Mutating a nanobody against a Bdellovibrionales HPt domain

The target is an HPt domain-containing protein from Bdellovibrionales.

Target sequence: MSEFKHVDKSAMLHLLEHAGDAGKDLIKSLLQLYESNTPGILSKMKEDIDSSSMGDLCQQAHSLKSSSMSLGAFKMAEVSASIENVLMKKQNREIEFFQEKLNELNQLFPITIEELEQVAKNMV

Starting nanobody, numbered sequentially along the chain: DVQLQESGGGSVQAGGSLTLSCTASGLVSRIESTGWYRQAPGKERELIATIFSDGFILYKDSVQGRFIITRDNTGDNTKSTVTLQMNRLKPEDTAVYYCNTRLKETREQTWGQGTRVTVSS

Predicted starting complex, target first:
Amino acid sequence: MSEFKHVDKSAMLHLLEHAGDAGKDLIKSLLQLYESNTPGILSKMKEDIDSSSMGDLCQQAHSLKSSSMSLGAFKMAEVSASIENVLMKKQNREIEFFQEKLNELNQLFPITIEELEQVAKNMV
Amino acid sequence: DVQLQESGGGSVQAGGSLTLSCTASGLVSRIESTGWYRQAPGKERELIATIFSDGFILYKDSVQGRFIITRDNTGDNTKSTVTLQMNRLKPEDTAVYYCNTRLKETREQTWGQGTRVTVSS
Repeated sequence: MSEFKHVDKSAMLHLLEHAGDAGKDLIKSLLQLYESNTPGILSKMKEDIDSSSMGDLCQQAHSLKSSSMSLGAFKMAEVSASIENVLMKKQNREIEFFQEKLNELNQLFPITIEELEQVAKNMV
Repeated sequence: DVQLQESGGGSVQAGGSLTLSCTASGLVSRIESTGWYRQAPGKERELIATIFSDGFILYKDSVQGRFIITRDNTGDNTKSTVTLQMNRLKPEDTAVYYCNTRLKETREQTWGQGTRVTVSS
């Protein structure tokens, strides 16, 4: 059973294996950026849904998916990918689908940050 | 610039139907989407339906199956009429309805003047 339900520590382990001390600095930088940038991304996604700006929503979901994957935040990445995939494939969905996914991301984010910090602490 | 003219609306009893129309004039080929929002007294304005230039359509769950959004553009691309056919109306559909267009490049939005819809029980 995984010790962490929202973060896969293999992403940070891979960075350390390939970069040594530079990997530790990179992990710290990525975590600081993720924590500082994600609230703005989530706020923008809400605005995009409310105004039906679906091209912008897709761009935000892609960005959040990519940054989440870099740190091993797989739950955040999965939800972001579901938004991006529906929009890229132009699948029929109610507006409420996107609202519910954004609500999931808002609920996941504080839990994800806590797990990321614990994973990073064990490696730095 | 895009200019909007809304028409339709009025009062009906529950179960009735109304049709709202929104005609955009100007550079119709630059429109990314046209949508309908509504605002009930004391509530925030909410998005209820959008049709995109590529034909993609979104509905709010509570109106899906009852409301039908369609678009008809003139062959010379000088006018685009988006119609919201509202069927099986309920008292909770009572609101002022607003048409909104969004341009592809500038993201500029244009709002209609608002059309009152009243549904009595």

All structures and binding effects here are computed, and it would take experiments to confirm them.

The first mutant changes the binder's Arg102, in CDR3, to asparagine. The starting design cannot be placed reliably on the target, so the arginine has no known partners. Consider R102N, then, which is predicted to worsen binding. The mutant has no dependable placement either, leaving no contacts to explain the drop, and Arg102 stays.

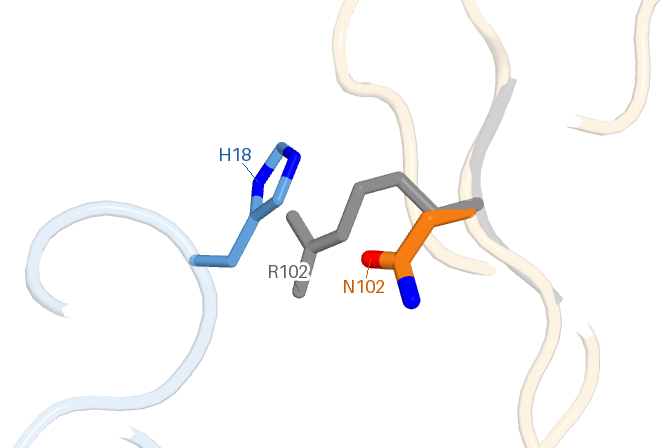
R102N near target His18, with the old binder laid onto the new pose, the old side chain in gray, the new one in orange and target residues in blue. Dashes in these pictures mark polar contacts in a single prediction; the text follows the consensus of the predictions, so the two can differ.

Next is F56P in CDR2, where the binder's Phe56 likewise has no established contacts. The predicted interaction between the target and this mutant suffers compared with the start. Proline removes an aromatic ring and constrains the backbone, but with the binding mode still unresolved, neither can be singled out. The mutation is dropped.

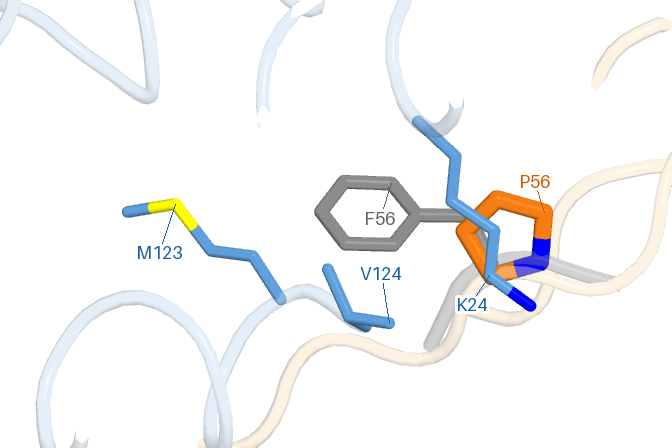
F56P near target Lys24, Met123 and Val124, with the old binder laid onto the new pose.

D54F and I57Y come together, putting aromatic rings at two CDR2 positions whose partners are unknown. In the calculations, the pair appears to compromise binding. No trustworthy complex emerges, and the loss cannot be assigned to either mutation. The starting sequence remains the best design so far.

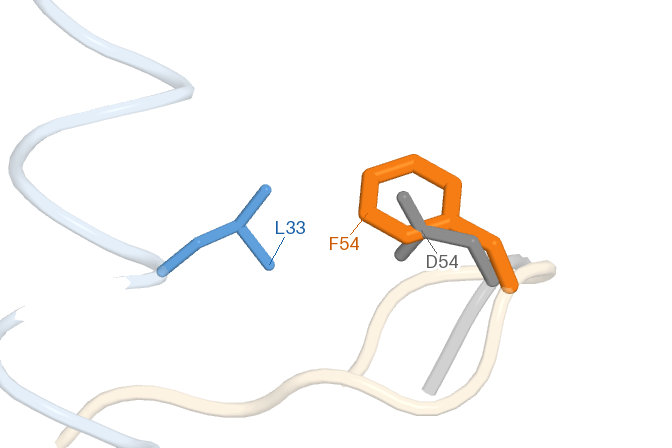
D54F near target Leu33, with the old binder laid onto the new pose.

F52I replaces another CDR2 residue with no assigned contacts, the binder's Phe52. Modelling places this mutant above the starting design. The nanobody now settles into a credible position, with its Ile52 against the target's Met54. A branched aliphatic side chain is a reasonable partner for methionine, and the phenyl ring may simply have been too bulky here. F52I is carried forward.

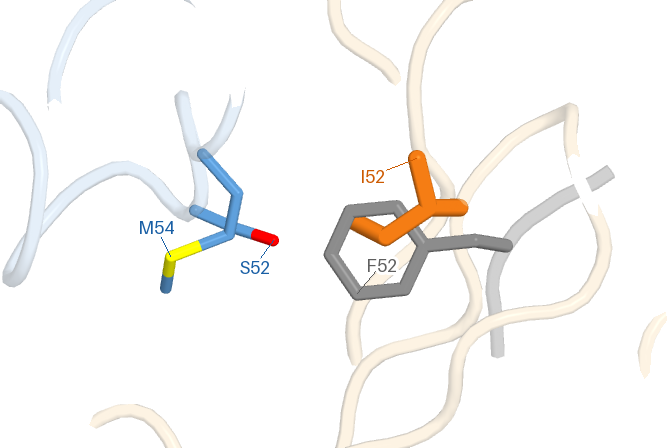
F52I with target Ser52 and Met54.

The binder's Tyr59, at the end of CDR2, forms a backbone-to-backbone hydrogen bond with the target's Ile95, and the next mutant puts isoleucine there. If Y59I is made, binding is predicted to be poorer. Ile59 keeps that bond and adds one to the backbone of target Arg93, while the binder's Phe56 gains contact with target Leu87, Gln91 and Asn92. These additions do not explain the decline, though they suggest that the CDR2 region has shifted. Tyr59 is retained.

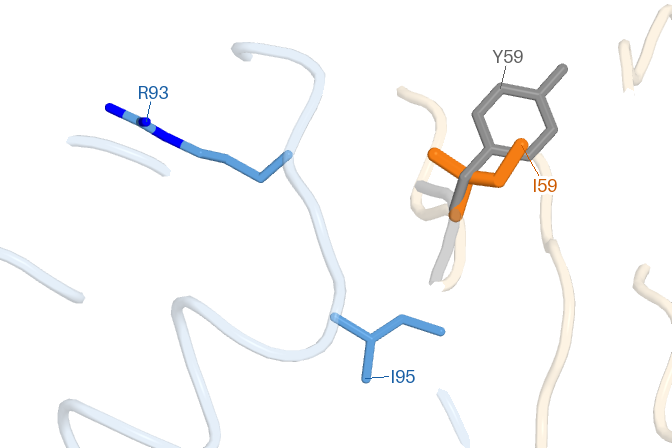
Y59I with target Arg93 and Ile95.

In the best design so far, the binder's Phe56 rests against the target's Lys90. Consider F56Y, which adds only a hydroxyl and is expected to improve binding. Tyr56 keeps the lysine contact and also hydrogen bonds to the backbone of target Gln91. The likely advantage is that the ring can still lie along the lysine while its new polar tip anchors it to the neighboring loop backbone. This mutation joins F52I.

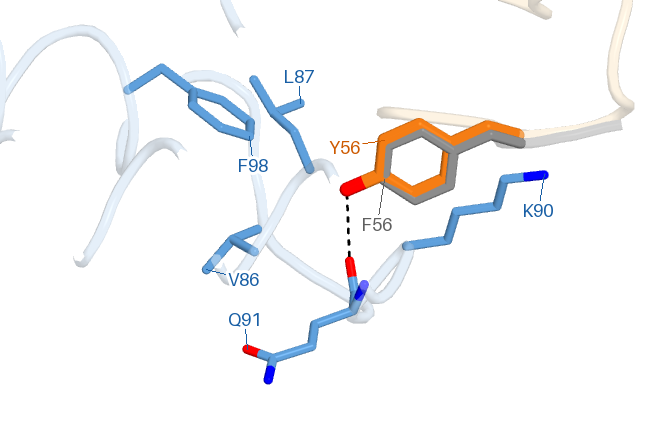
F56Y with target Val86, Leu87, Lys90, Gln91 and Phe98.

R102Y returns to CDR3, where the binder's Arg102 now hydrogen bonds to target Ser51 and Ser53 and leans on Ser51. The modelled interaction with the target suffers badly, and the nanobody can no longer be positioned with any certainty. A plausible reading is that, in this sequence, the arginine's bonds help hold the binder on the serine-rich loop, and tyrosine cannot take over unaided. The mutant is set aside.

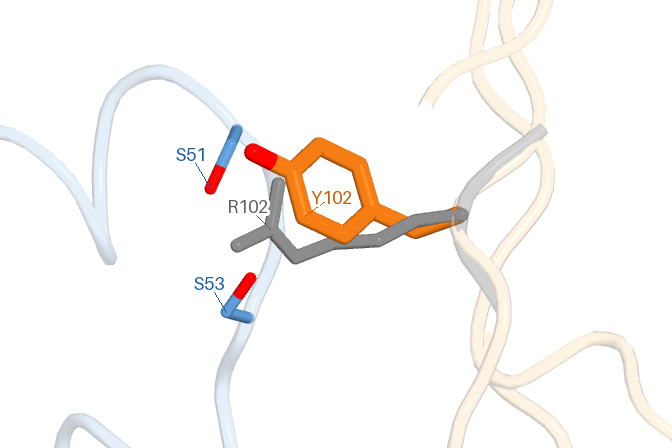
R102Y with target Ser51 and Ser53, the mutant laid onto the earlier design's pose.

Y56R swaps the binder's tyrosine, which contacts target Lys90 and bonds to the Gln91 backbone, for a long, positively charged side chain. By prediction, it appears to compromise binding severely, and the docking becomes unreliable. Arginine can donate hydrogen bonds, but it would bring a like charge toward Lys90 and give up the aromatic ring. Either could contribute, and Tyr56 stays.

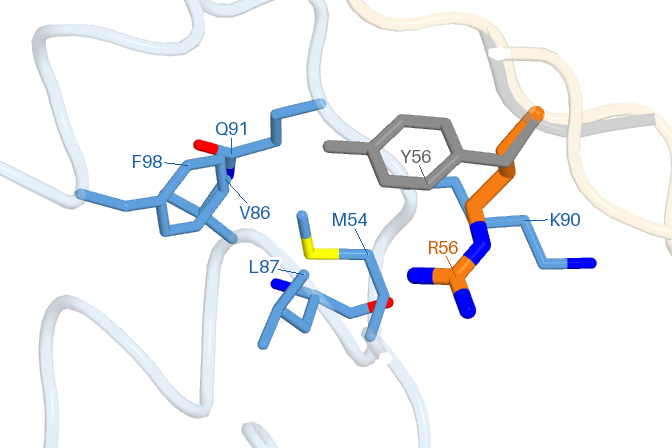
Y56R with target Met54, Val86, Leu87, Lys90, Gln91 and Phe98, the mutant laid onto the earlier design's pose.

Y59F removes just the hydroxyl from the binder's Tyr59, whose link to the target is its backbone bond with Ile95. The computation puts this mutant far below the best design so far. Phe59 touches target Asn92, Arg93 and Glu94 and pairs with the backbones of Arg93 and Ile95. The binder's Ile57 also gains a backbone bond to target Asn92, and its Asp61 meets target Glu96.

Meanwhile, the binder's Ser33 and Thr50 lose their hydrogen bonds to target Ser52, and Thr50 no longer sits against it. Both replacements of Tyr59 draw CDR2 toward target Asn92 and Arg93, so the tyrosine may help maintain a more favorable seating, although the role of its hydroxyl is unclear. Y59F is discarded.

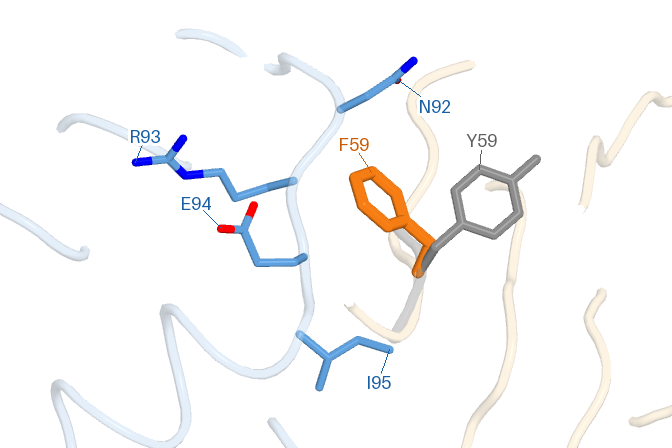
Y59F with target Asn92, Arg93, Glu94 and Ile95.

Y56I tries an aliphatic side chain in place of the binder's ring at target Lys90 and Gln91. If this mutation is made, predicted binding is much poorer, with no convincing arrangement of the two proteins. Isoleucine is hydrophobic but shorter, and it has no side-chain hydrogen bond to offer Gln91. Hydrophobicity alone seems insufficient here, so the tyrosine is kept.

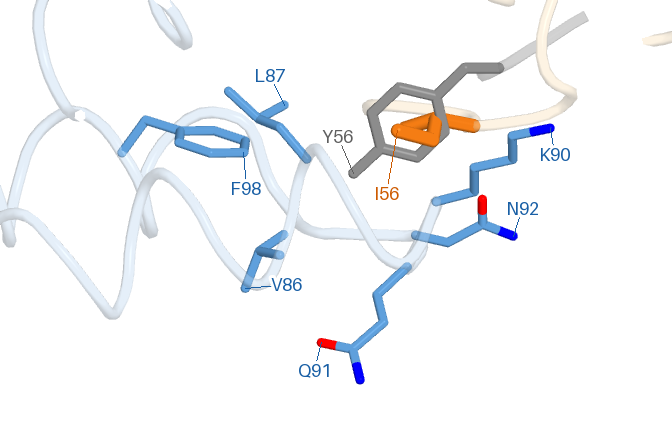
Y56I with target Val86, Leu87, Lys90, Gln91, Asn92 and Phe98.

The same binder tyrosine, still beside target Lys90 and bonded to the Gln91 backbone, next becomes aspartate. Consider Y56D, which is computed to worsen binding sharply. Again the placement becomes uncertain. An acid might seem a natural partner for lysine, but aspartate is short and would bring a charge close to the target's hydrophobic Val86, Leu87 and Phe98. With arginine also faring badly, shape and reach look more important than charge. The best design so far is unchanged.

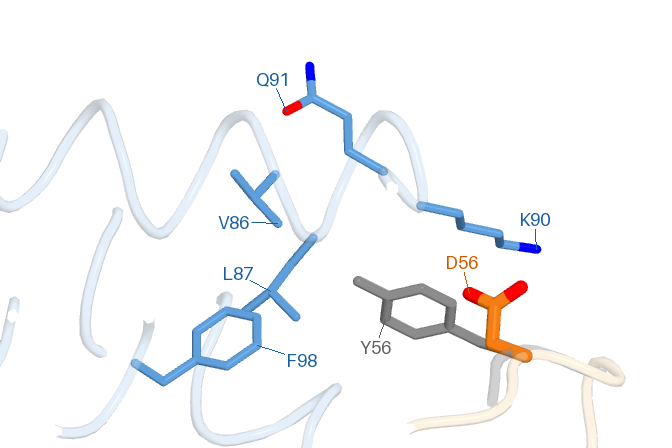
Y56D with target Val86, Leu87, Lys90, Gln91 and Phe98, the mutant laid onto the earlier design's pose.

The next mutant combines I52Q and R102Y. Beforehand, the binder's Ile52 touches target Met54, while its Arg102 contacts target Ser51 and hydrogen bonds to Ser51 and Ser53. The predicted interaction benefits greatly, and both mutations are carried forward. Gln52 preserves the Met54 contact and adds hydrogen bonds to target Ser52 and to the backbones of Ser52 and Met54. Tyr102 lies over target Ser51 and Ser53 and hydrogen bonds to target Asp56. The binder's Ser33 and Gln109 also close in on target Ser52 and Ser51, respectively.

Glutamine seems well suited to this loop because its amide can both donate and accept hydrogen bonds to exposed backbone. Since R102Y alone was strongly unfavorable, Gln52 probably secures an arrangement in which the tyrosine can fit. I52Q is never tested alone, however, so the gain belongs to the pair.

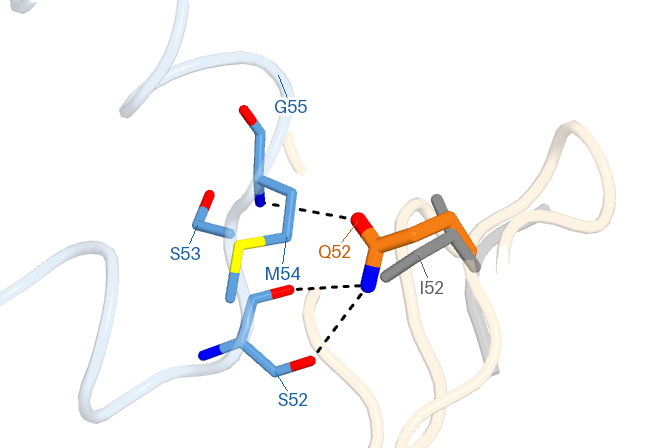
I52Q with target Ser52, Ser53, Met54 and Gly55.

In CDR1, the binder's Ser33 touches target Ser52 and hydrogen bonds to its backbone, and S33A removes the hydroxyl. In the model, this appears to be roughly neutral. Ala33 keeps the contact without the bond, which suggests that a small side chain matters more than this particular hydrogen bond. With no clear gain, Ser33 stays.

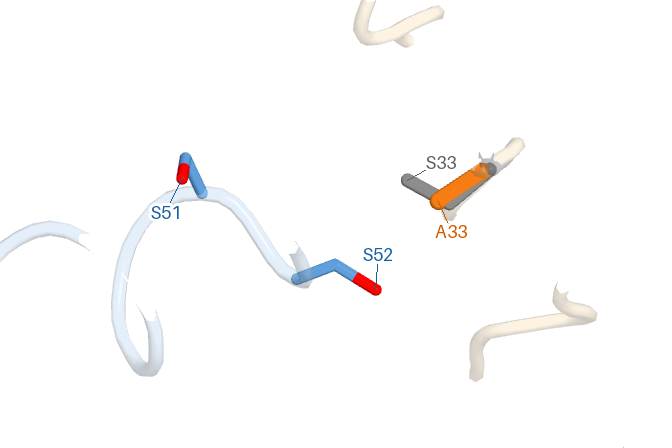
S33A with target Ser51 and Ser52.

Y56V shortens the binder's Tyr56, which by now reaches target Leu87 as well as Lys90 and the Gln91 backbone. Its predicted binding falls far below that of the best design so far. The complex is still well defined, but Val56 retains only the Lys90 contact, and the binder's Asp61 loses touch with target Glu94. Valine apparently cannot span the space that tyrosine fills, consistent with the isoleucine result. It is not adopted.

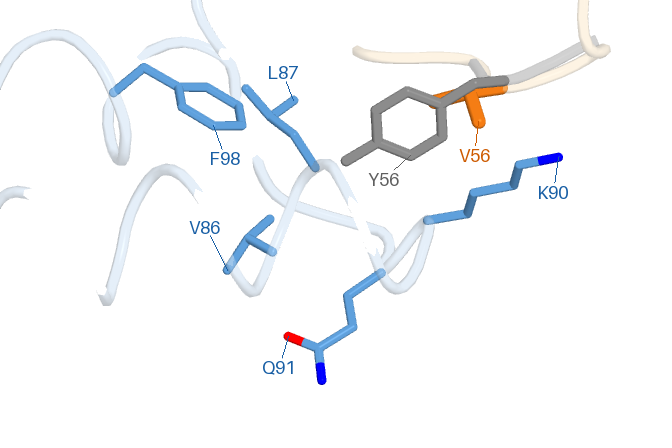
Y56V with target Val86, Leu87, Lys90, Gln91 and Phe98.

S33D introduces an acid where the binder's serine meets target Ser52 and bonds to its backbone. If it is made, binding is expected to be much poorer. Asp33 still touches and hydrogen bonds to Ser52, but its neighbors are disturbed. The binder's Gln52 loses a bond to target Ser52, and its Tyr102 loses both the contact with target Ser53 and the bond to target Asp56. Since alanine is tolerated, the trouble is probably the added bulk or charge in a tight polar network. Ser33 is retained.

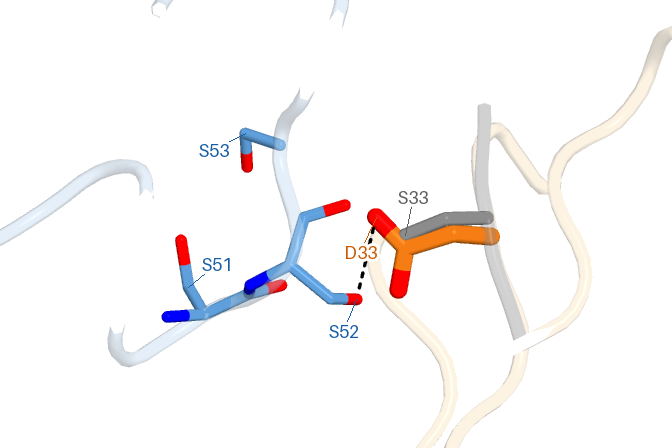
S33D with target Ser51, Ser52 and Ser53.

The binder's Glu32, also in CDR1, only grazes target Gly55. Consider E32D, which is predicted to leave binding about where it is. The shorter acid just brushes target Ser53 instead. Neither side chain engages much, as might be expected at the rim of an interface, and Glu32 stays.

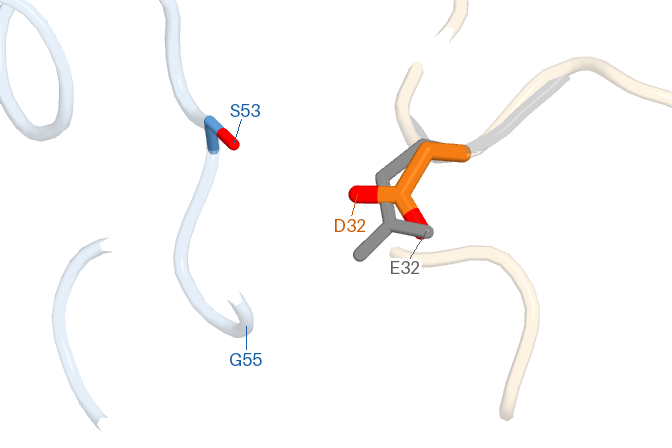
E32D with target Ser53 and Gly55.

D54E lengthens the binder's Asp54, a CDR2 residue that forms a salt bridge with target Lys90. The computed interaction is essentially unaffected. Glu54 still contacts the lysine but loses the salt bridge, while the binder's Arg107 is no longer close to the like-charged target Lys44. These changes may offset each other, or the bridge may contribute little. Asp54 is kept.

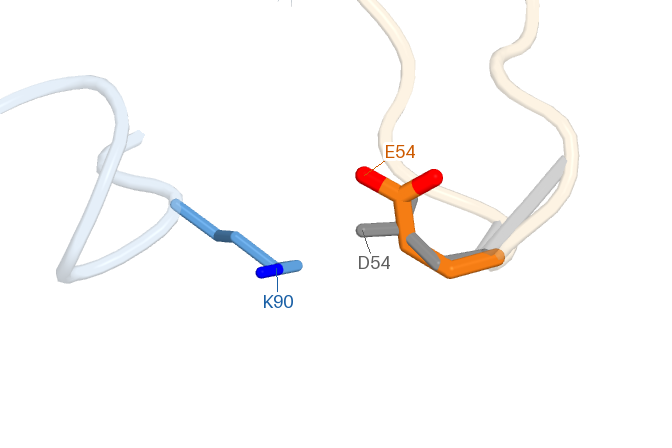
D54E with target Lys90.

The best design overall carries F52Q, F56Y and R102Y relative to the start. It is predicted to bind far better than the starting nanobody, and its modelled interface is well defined.

Final sequence: DVQLQESGGGSVQAGGSLTLSCTASGLVSRIESTGWYRQAPGKERELIATIQSDGYILYKDSVQGRFIITRDNTGDNTKSTVTLQMNRLKPEDTAVYYCNTYLKETREQTWGQGTRVTVSS

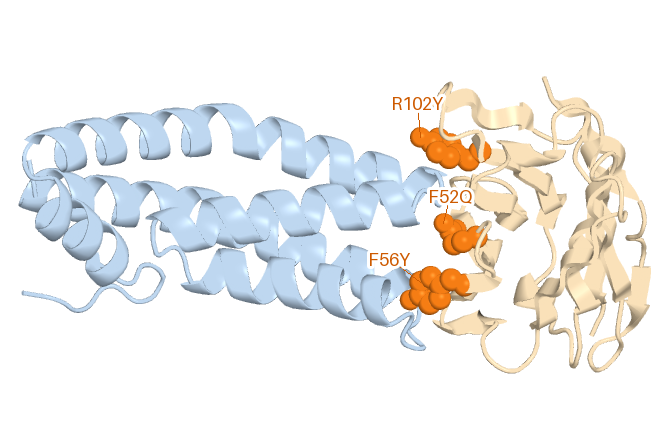
The final complex, with the target in pale blue, the binder in pale orange and the side chains that differ from the start as orange spheres.

For this target, the predictions favor a binder that grips two neighboring patches. At the target's Ser51 to Asp56 stretch, they favor uncharged hydrogen-bonding side chains, with binder Gln52 and Tyr102 together and something small, serine or alanine, at binder position 33. The binder's Thr50 and Tyr37 add bonds to target Ser52 and the Asp50 backbone, though neither is varied here.

At the target's Leu87 to Phe98 region, the predictions favor tyrosine at binder position 56, long enough to contact Leu87 and Lys90 while bonding to the Gln91 backbone. They also favor tyrosine at binder position 59, whose backbone pairs with target Ile95. Untested support comes from the binder's Leu47 against target Ser52 and Ile95, its Leu58 against target Met54 and Phe98, and its Lys60 in a salt bridge with target Glu96. Binder positions 32 and 54 accept either acid.

The predictions argue against aliphatic or charged side chains at binder position 56, aspartate at 33, isoleucine or phenylalanine at 59, and Tyr102 while position 52 is still isoleucine. Extra contacts around target Asn92 and Arg93 bring no predicted benefit in these mutants, and the least favorable of those cases also loosens the hold on target Ser52.